A surface that mixes greasy and charged side chains poses an awkward problem: a binder has to cover the nonpolar parts without stranding a charge or a polar group. The site here, on the cyanophage baseplate Pam3 plug gp18 domain-containing protein from Parablautia intestinalis, is such a surface. A helix bearing tryptophans, leucine, glutamates and arginine lies beside a loop bearing proline and phenylalanine.

Target sequence: MEYIQVPDMNDSFSRVILCQKEYLIRFLYNGEHDYWSFGVYDTGKNILLQHRKIVPVAPLTHFDVSVHIPQGIFGCFTNLKHVGRKDFANGNVEFAFIPWEDLEVWRKENEIIR

Starting minibinder, 77 residues: GKVELDIAGDGDINEVEVDPDMDDEEEIRSVAEIEVAIYLNRKRERGELELLSDADIRRIFENAVRLIRNAVEELRQ

Here is the predicted structure of the unmutated complex.
């Protein structure tokens, strides 16, 4: 599991290395409706995964996937029911990537917790 | 309970933990996405991932959703 920093900014691109490939993650905050969203881009800023609202679940993607995207799932982890503007900055919420090879172990641990 | 699902119809089995309280379609689809990712990782380990088109993966995902939903229903009876 790889934790990804969400900048304390309403609109940002963060450079990440996932599965030995470089991507940009765009984090957007919607002030009118009080929610975050993210999208995944290649280094040329071509969109690979369309923007999704960040809610406290994993996976965050509703299987709009090709074999050419990061080989893993994204998740948002918190005890909160809603992810507000300062919740990443305050450490109340974590955004993470789980590579495919880690999913069986992660699933087993979540089945136990659940 | 644990069920054995052939989500791709190719004999490659996923062992899936299914909870009879999973009545939310979003929860079922979330489990399906994880199971497809586990299946795709096995294909990648075998060097077979490039044999799958985006359409194949989407079909496998929808089949996984259906199989999981059916398994939830069976556990409730």
């Amino acid at each position: 599991m790889e934790y990804i920093q969400v900048p304390d900014m309403n609109d940002s691109f963060s450079r990440v290395i996932l599965c030995q490939k470089e991507y940009l993650i765009r984090f957007l905050y919607n002030g009118e409706h009080d929610y975050w969203s993210f999208g995944v881009y290649d280094t040329g800023k071509n969109i690979l995964l369309q923007h999704r609202k960040i809610v406290p679940v994993a996976p965050l993607t509703h299987f709009d996937v090709s074999v050419h995207i990061p080989q893993g799932i994204f998740g948002c982890f918190t005890n909160l029911k809603h992810v507000g503007r300062k919740d990443f900055a305050n450490g109340n919420v974590e955004f993470a990537f789980i590579p495919w090879e880690d999913l069986e172990v992660w699933r087993k641990e979540n089945e136990i917790i659940r | 309970g644990k069920v054995e699902l052939d989500i791709a119809g190719d004999g490659d089995i996923n062992e899936v933990e299914v909870d009879p309280d999973m009545d939310d379609e979003e929860e079922i689809r979330s489990v399906a996405e994880i199971e497809v990712a586990i299946y795709l990782n096995r294909k990648r380990e075998r060097g077979e991932l490039e044999l799958l088109s985006d359409a194949d993966i989407r079909r496998i995902f929808e089949n996984a959703v259906r199989l999981i939903r059916n398994a939830v229903e069976e556990l409730r009876q």

The binder's first helix makes most of the contact, with a strand and the second helix at the margins. All structures here are computed, as is every verdict on whether binding rises, falls or stays level; nothing is measured. Mutations are always in the binder, and each mutant is compared with the parent sequence, the best design up to that point.

## Mutant 1: E15L, D19L, R44E

Binder E15 makes a backbone hydrogen bond to target R107, and binder D19 rests against target R114. Binder R44 hydrogen-bonds to the target's Q71, lies against its W100 and forms a salt bridge with its E101. Swapping in E15L, D19L and R44E is predicted to leave a weaker binder.

The new residues only graze the target. Putting a negative charge where E101 had a positive partner is a plausible cause, though the three mutations cannot be separated.

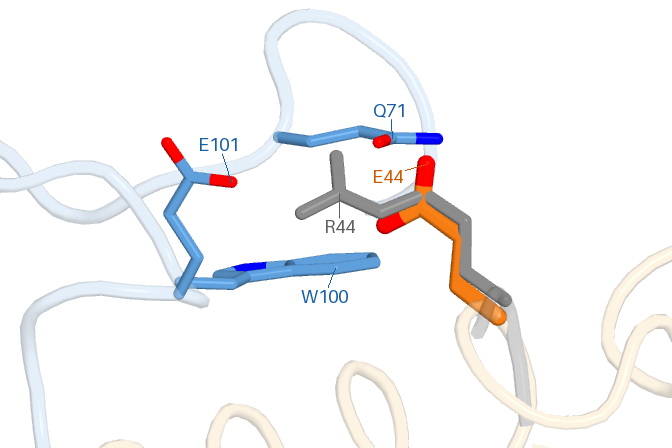
R44E with target Q71, W100 and E101; in the close-ups, the old side chain is gray, the new one orange and the target's residues blue. Throughout, dashed lines are the polar contacts of just the one model drawn; some don't hold up in repeat predictions, and the text doesn't count them.

## Mutant 2: A37V

Binder A37, in the first helix, just brushes target W100 and L103. If it becomes valine, the complex is expected to form less readily.

Valine touches the target's F63, W100 and L103, but binder I34 trades target W106 for L103, and binder E15 loses its bond to R107. A stiff side chain that branches next to the backbone may nudge the helix out of place.

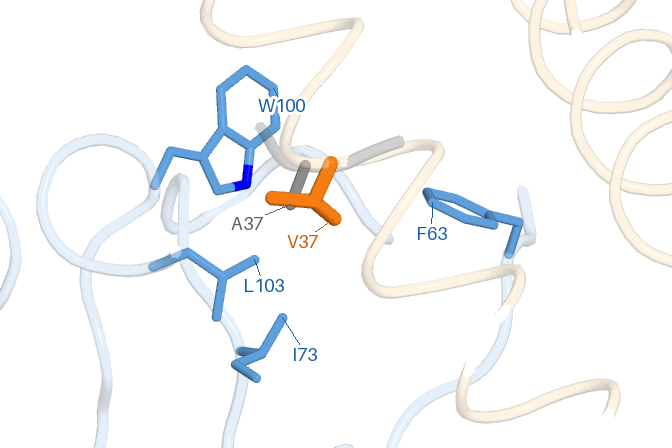
A37V with target F63, I73, W100 and L103.

## Mutant 3: E35Q

Binder E35, on the same helix, lies against target R107 and forms a salt bridge with it. Predicted binding with E35Q worsens.

Glutamine hardly reaches R107, and binder I38 also loses touch with that arginine. A new salt bridge from binder R42 to target E104 does not compensate. Since glutamine has nearly the shape of glutamate, the negative charge is probably what matters.

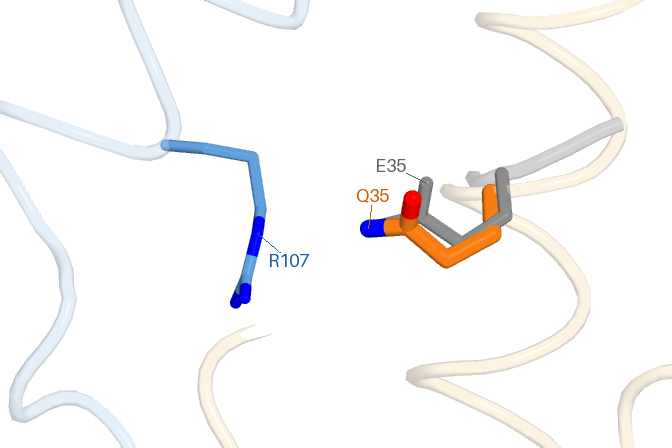
E35Q with target R107.

## Mutant 4: E15D, E17I, R42M

On the binder's strand, E15 bonds to target R107 through the backbone, and E17 sits against the like-charged target E111. Binder R42 grazes target E104. Next to the parent sequence, this mutant is predicted to bind about equally well.

D15 keeps the backbone bond and I17 still touches E111, while M42 leaves the interface and binder I38 lets go of R107. Removing the like-charge pair brings no net gain in this combination, and the parent stays.

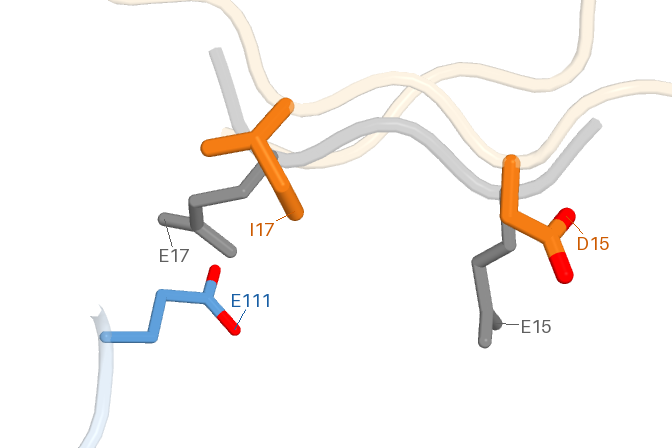
E17I and E15D with target E111.

## Mutant 5: N41K

Binder N41, in the first helix, rests on target W100. Swapping in lysine is expected to weaken the binder.

K41 keeps W100 and reaches target E101, but without forming a salt bridge, and binder E15 loses its bond to R107. The contacts offer no clear explanation, but they show that bringing opposite charges together does not guarantee a gain.

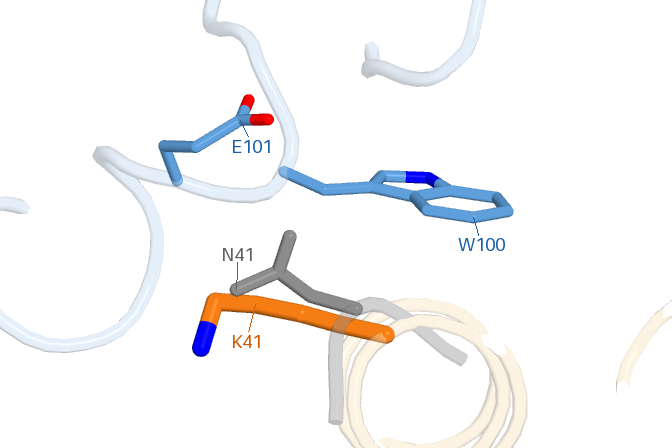
N41K with target W100 and E101.

## Mutant 6: E33Q

Binder E33 faces the target's loop, touching P59, T61 and F63 and hydrogen-bonding to T61. With glutamine here, the complex is predicted to form more readily.

Q33 stays against P59 and bonds to the backbone of T61, while binder D54 gains contact with target V65. A neutral amide is probably easier to tuck against this largely uncharged loop than a carboxylate, and it can donate hydrogen bonds as well as accept them. E33Q joins the parent sequence.

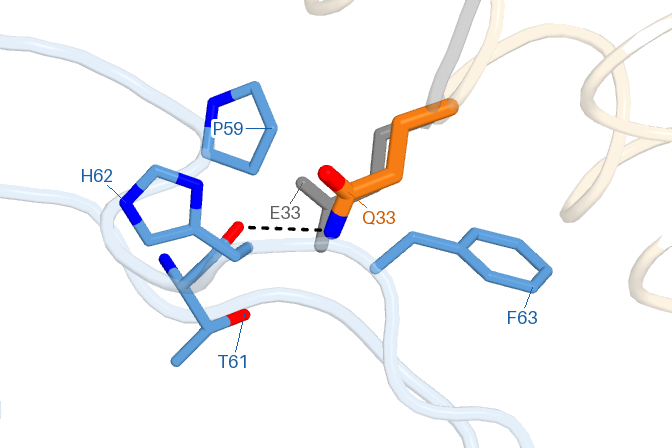
E33Q with target P59, T61, H62 and F63.

## Mutant 7: E27I

Binder E27, early in the first helix, has no lasting contact with the target. Modelled binding with E27I worsens sharply.

Isoleucine makes no lasting contact either, so the interface does not explain the drop. An effect on the helix itself, or on longer-range electrostatics, is only a guess.

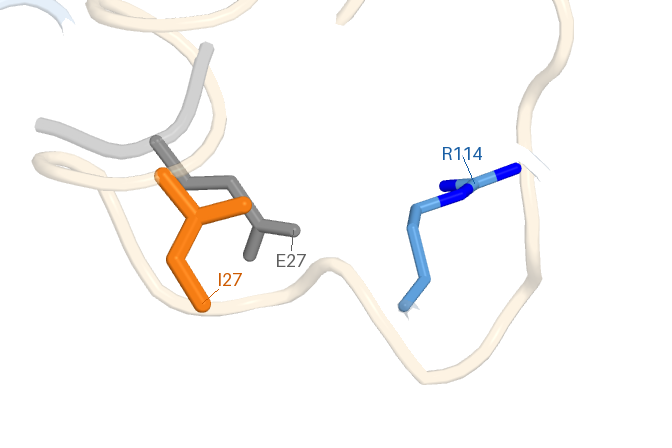
E27I with target R114.

## Mutant 8: E26R, E27N, E35N

Binder E26 and E27 have no regular partners on the target, while E35 forms the salt bridge with target R107. Against the parent sequence, this mutant is computed to bind worse.

The binder settles in a different orientation, with R26 touching target T78 and pairing with target E94. Neither asparagine holds a contact. Losing the charge at 35 fits the E35Q result, but any of the three mutations could contribute.

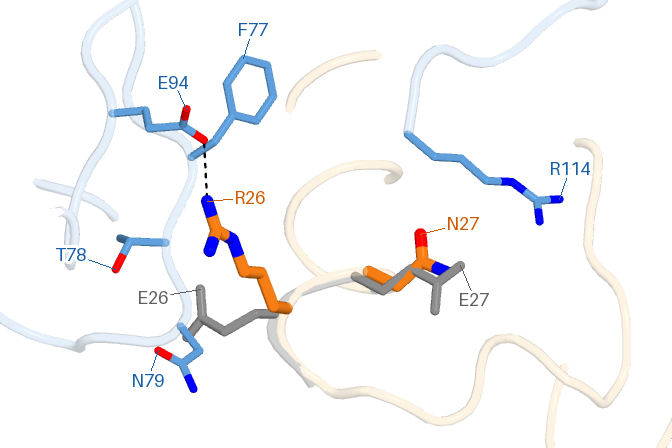
E26R and E27N, with the two binders superimposed, beside target F77, T78, N79, E94 and R114.

## Mutant 9: R46Q

Binder R46, late in the first helix, does not engage the target. Swapping in glutamine should leave an about equally good binder, by prediction.

Q46 also stays clear. Elsewhere, binder Q33 picks up target H62 and binder A37 slips off target W100. The charge at 46 seems dispensable, but the parent is unchanged.

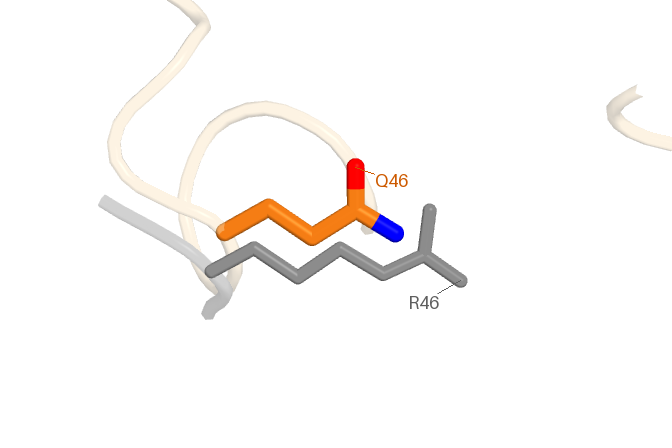
R46Q, with no target residue near enough to be drawn.

## Mutant 10: E27S, I38F, R44E

Binder I38 nestles among L103, E104 and R107 on the target's helix. Binder R44 contacts target Q71, W100 and E101, and E27 has no steady partner. If the binder takes on all three mutations, the complex is expected to form far less readily.

The prediction gives no reliable placement for the binder, so there are no new contacts to read. Phenylalanine may be too large for its slot, but positions 27 and 44 have both changed in earlier unfavorable mutants too.

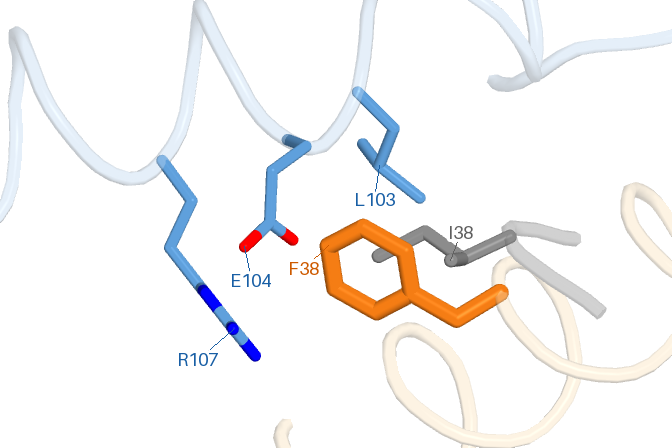
I38F with target L103, E104 and R107.

## Mutant 11: E15T, V16F, D56E

In the current parent, binder E15 only skims target R107. Its strand neighbor V16 and the second helix's D56 make no sustained contact. Predicted binding with E15T, V16F and D56E improves.

T15 makes the backbone hydrogen bond to R107, F16 lies against the same arginine, and E56 remains off the interface. Threonine suits strands and aromatic rings pair well with arginine, so the strand is the likely source, although no mutation is tested alone. All three enter the parent sequence.

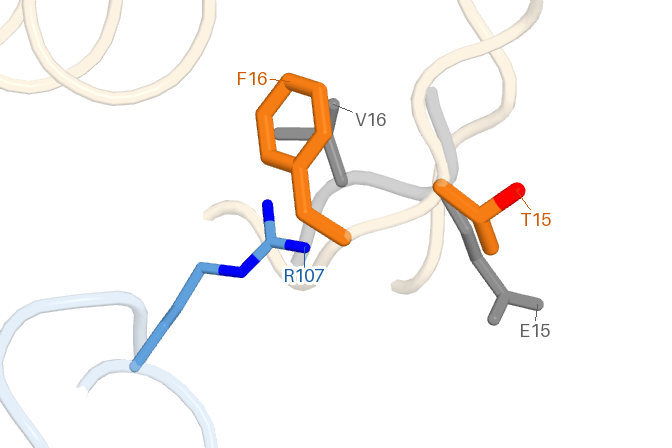
E15T and V16F with target R107.

## Mutant 12: I38L

Binder I38 still sits among target L103, E104 and R107. Next to the parent sequence, the leucine mutant is predicted to bind far worse.

L38 keeps L103 and E104 but loses R107. Binder F16 loses R107 too, Q33 gives up a bond to the backbone of target F63, and N41 leaves target E101. Leucine and isoleucine differ only in where they branch, so exact shape appears to matter, with a poor fit felt across the interface.

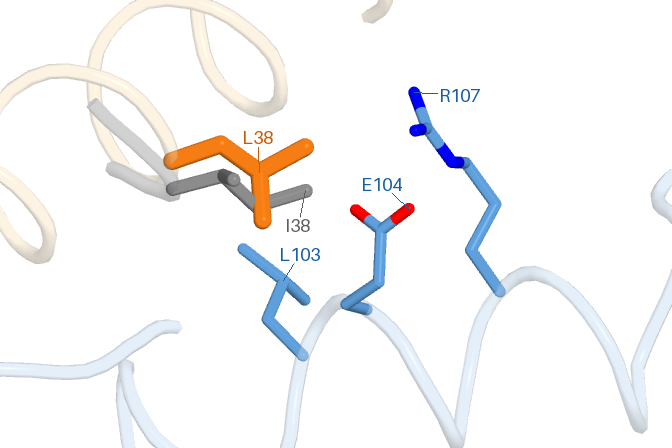
I38L with target L103, E104 and R107.

## Mutant 13: Q33D, L40Y, L49F

Binder Q33 now touches target P59 and F63 and hydrogen-bonds to T61 and to the loop's backbone. Binder L40 and L49 both lean on target W100. Swapping in Q33D, L40Y and L49F is expected to leave a much weaker binder.

No trustworthy arrangement of the complex emerges. Aspartate restores the charge whose removal helped at 33, and the aromatic rings may crowd W100. Either could be responsible.

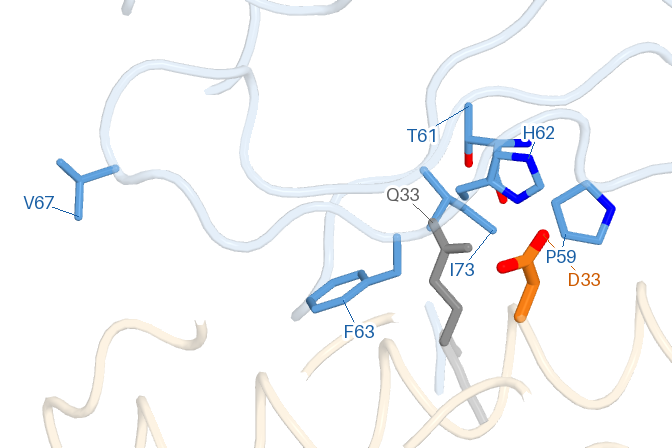
Q33D with target P59, T61, H62, F63, V67 and I73.

## Mutant 14: I34R, L40G, N41I

Binder I34 spans target P59 and W106. Binder L40 touches target W100, and N41 touches both W100 and E101. With these three replaced, the complex is predicted to form much less readily.

The binder's position is again uncertain. Arginine brings charge to a nonpolar spot, glycine removes a side chain and tends to loosen helices, and isoleucine replaces a polar group. Their shares of the loss are unknown.

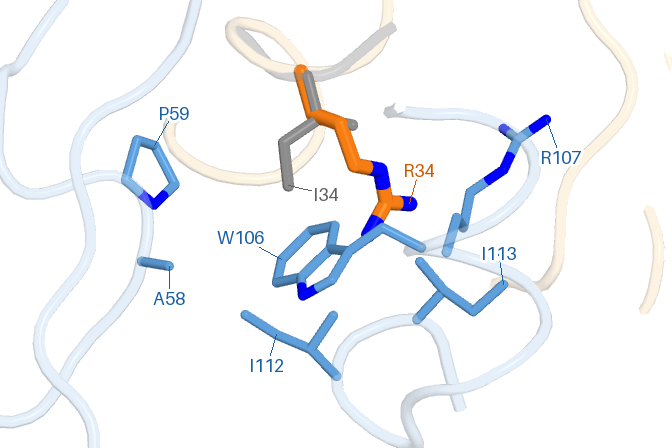
I34R, overlaid on the parent complex, with target A58, P59, W106, R107, I112 and I113.

## Mutant 15: I38D

This mutation replaces binder I38, which contacts target L103, E104 and R107, with aspartate. Computed binding with I38D worsens greatly.

The model finds no convincing way to seat the binder. Although R107 is nearby, aspartate would also face the negative E104 and cover L103 poorly. Taken with the leucine and phenylalanine mutants, this suggests a need for both isoleucine's greasiness and its shape.

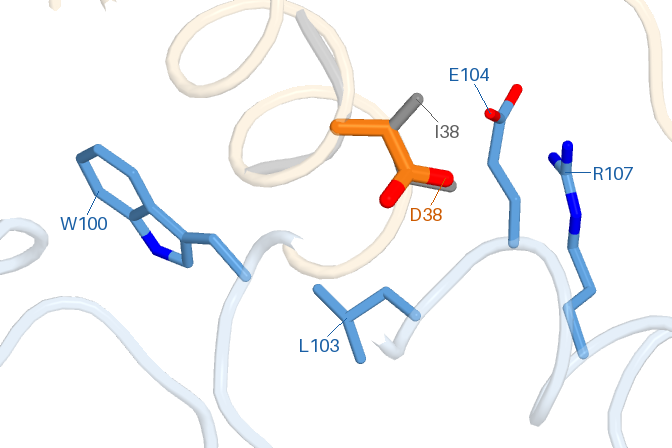
I38D, overlaid on the parent complex, with target W100, L103, E104 and R107.

## Mutant 16: A37K

Binder A37 now rests against target W100. Compared with the parent sequence, the A37K mutant is predicted to bind better.

K37 runs between the target's F63 and W100 and hydrogen-bonds to the backbone of its G72. Binder E17 gains a backbone bond to target E111 and E35 settles against R107, though Q33 sheds some hydrogen bonding and R44 leaves Q71. Unlike valine, lysine is slim and flexible, which probably lets its carbon chain pass the rings while its amine finds a polar partner. A37K is carried forward.

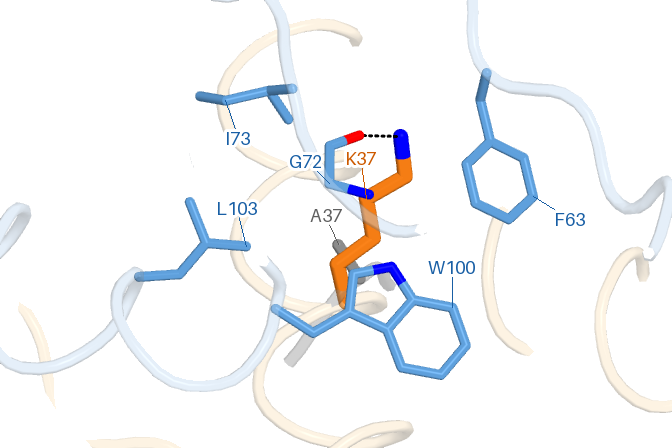
A37K with target F63, G72, I73, W100 and L103.

## Mutant 17: F61M

Binder F61, in the second helix, touches target F63. Swapping in methionine is expected to leave a roughly equal binder.

M61 makes the same contact, suggesting that nonpolar bulk is enough and a ring is optional. The parent keeps F61.

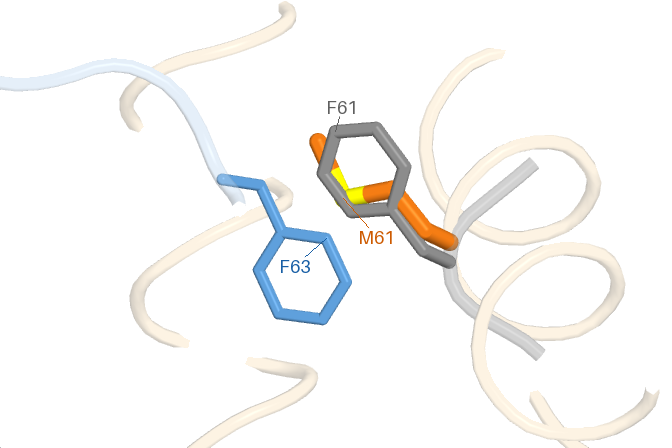
F61M with target F63.

## Mutant 18: I57T

Binder I57, also in the second helix, lies against target F63 and V65. If it becomes threonine, the complex is predicted to form about as readily.

T57 retains both partners, perhaps because it branches like isoleucine and this edge of the site tolerates some polarity. The parent keeps I57.

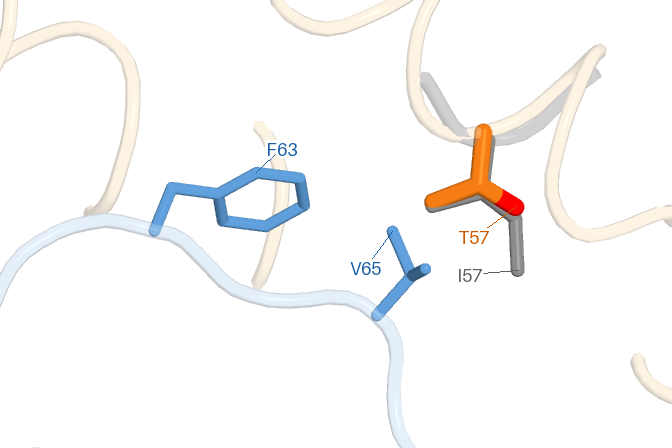
I57T with target F63 and V65.

## What this target wants

The best design is mutant 16, which carries E15T, V16F, E33Q, A37K and D56E. It is predicted to bind far better than the start, with a confidently modelled interface.

Final sequence: GKVELDIAGDGDINTFEVDPDMDDEEEIRSVAQIEVKIYLNRKRERGELELLSDAEIRRIFENAVRLIRNAVEELRQ

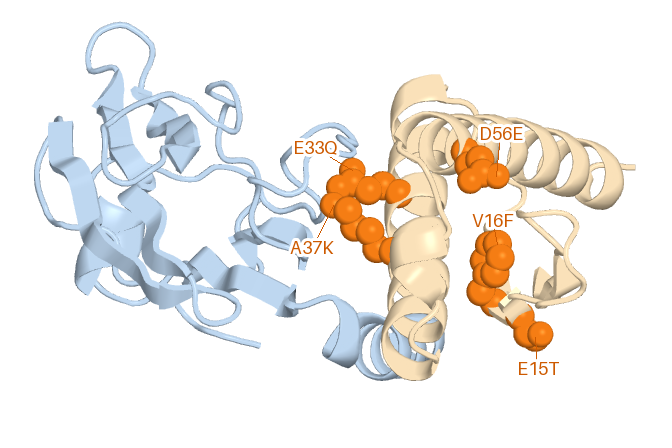
The whole final complex, with the target pale blue, the binder pale orange and the side chains that differ from the start as orange spheres.

The predictions favor a binder whose first helix carries the interface. They prefer isoleucine at 38, against target L103, E104 and R107, a neutral amide at 33 beside the target's loop, and lysine at 37, reaching past target F63 and W100 to the G72 backbone. Target R107 is best served by glutamate at 35, apparently helped by a backbone bond from 15 and an aromatic ring at 16.

The favored design also keeps I34 against target P59 and W106, L40, N41 and L49 around target W100, and R44 paired with target E101. Of these, only N41 is tested alone. Binder positions 46, 57 and 61 look more forgiving.

The predictions argue against reshaping 38, placing valine at 37 or lysine at 41, and having an acid at 33 or no acid at 35. They also favor leaving E27 in place, even though it has no steady contact with the target.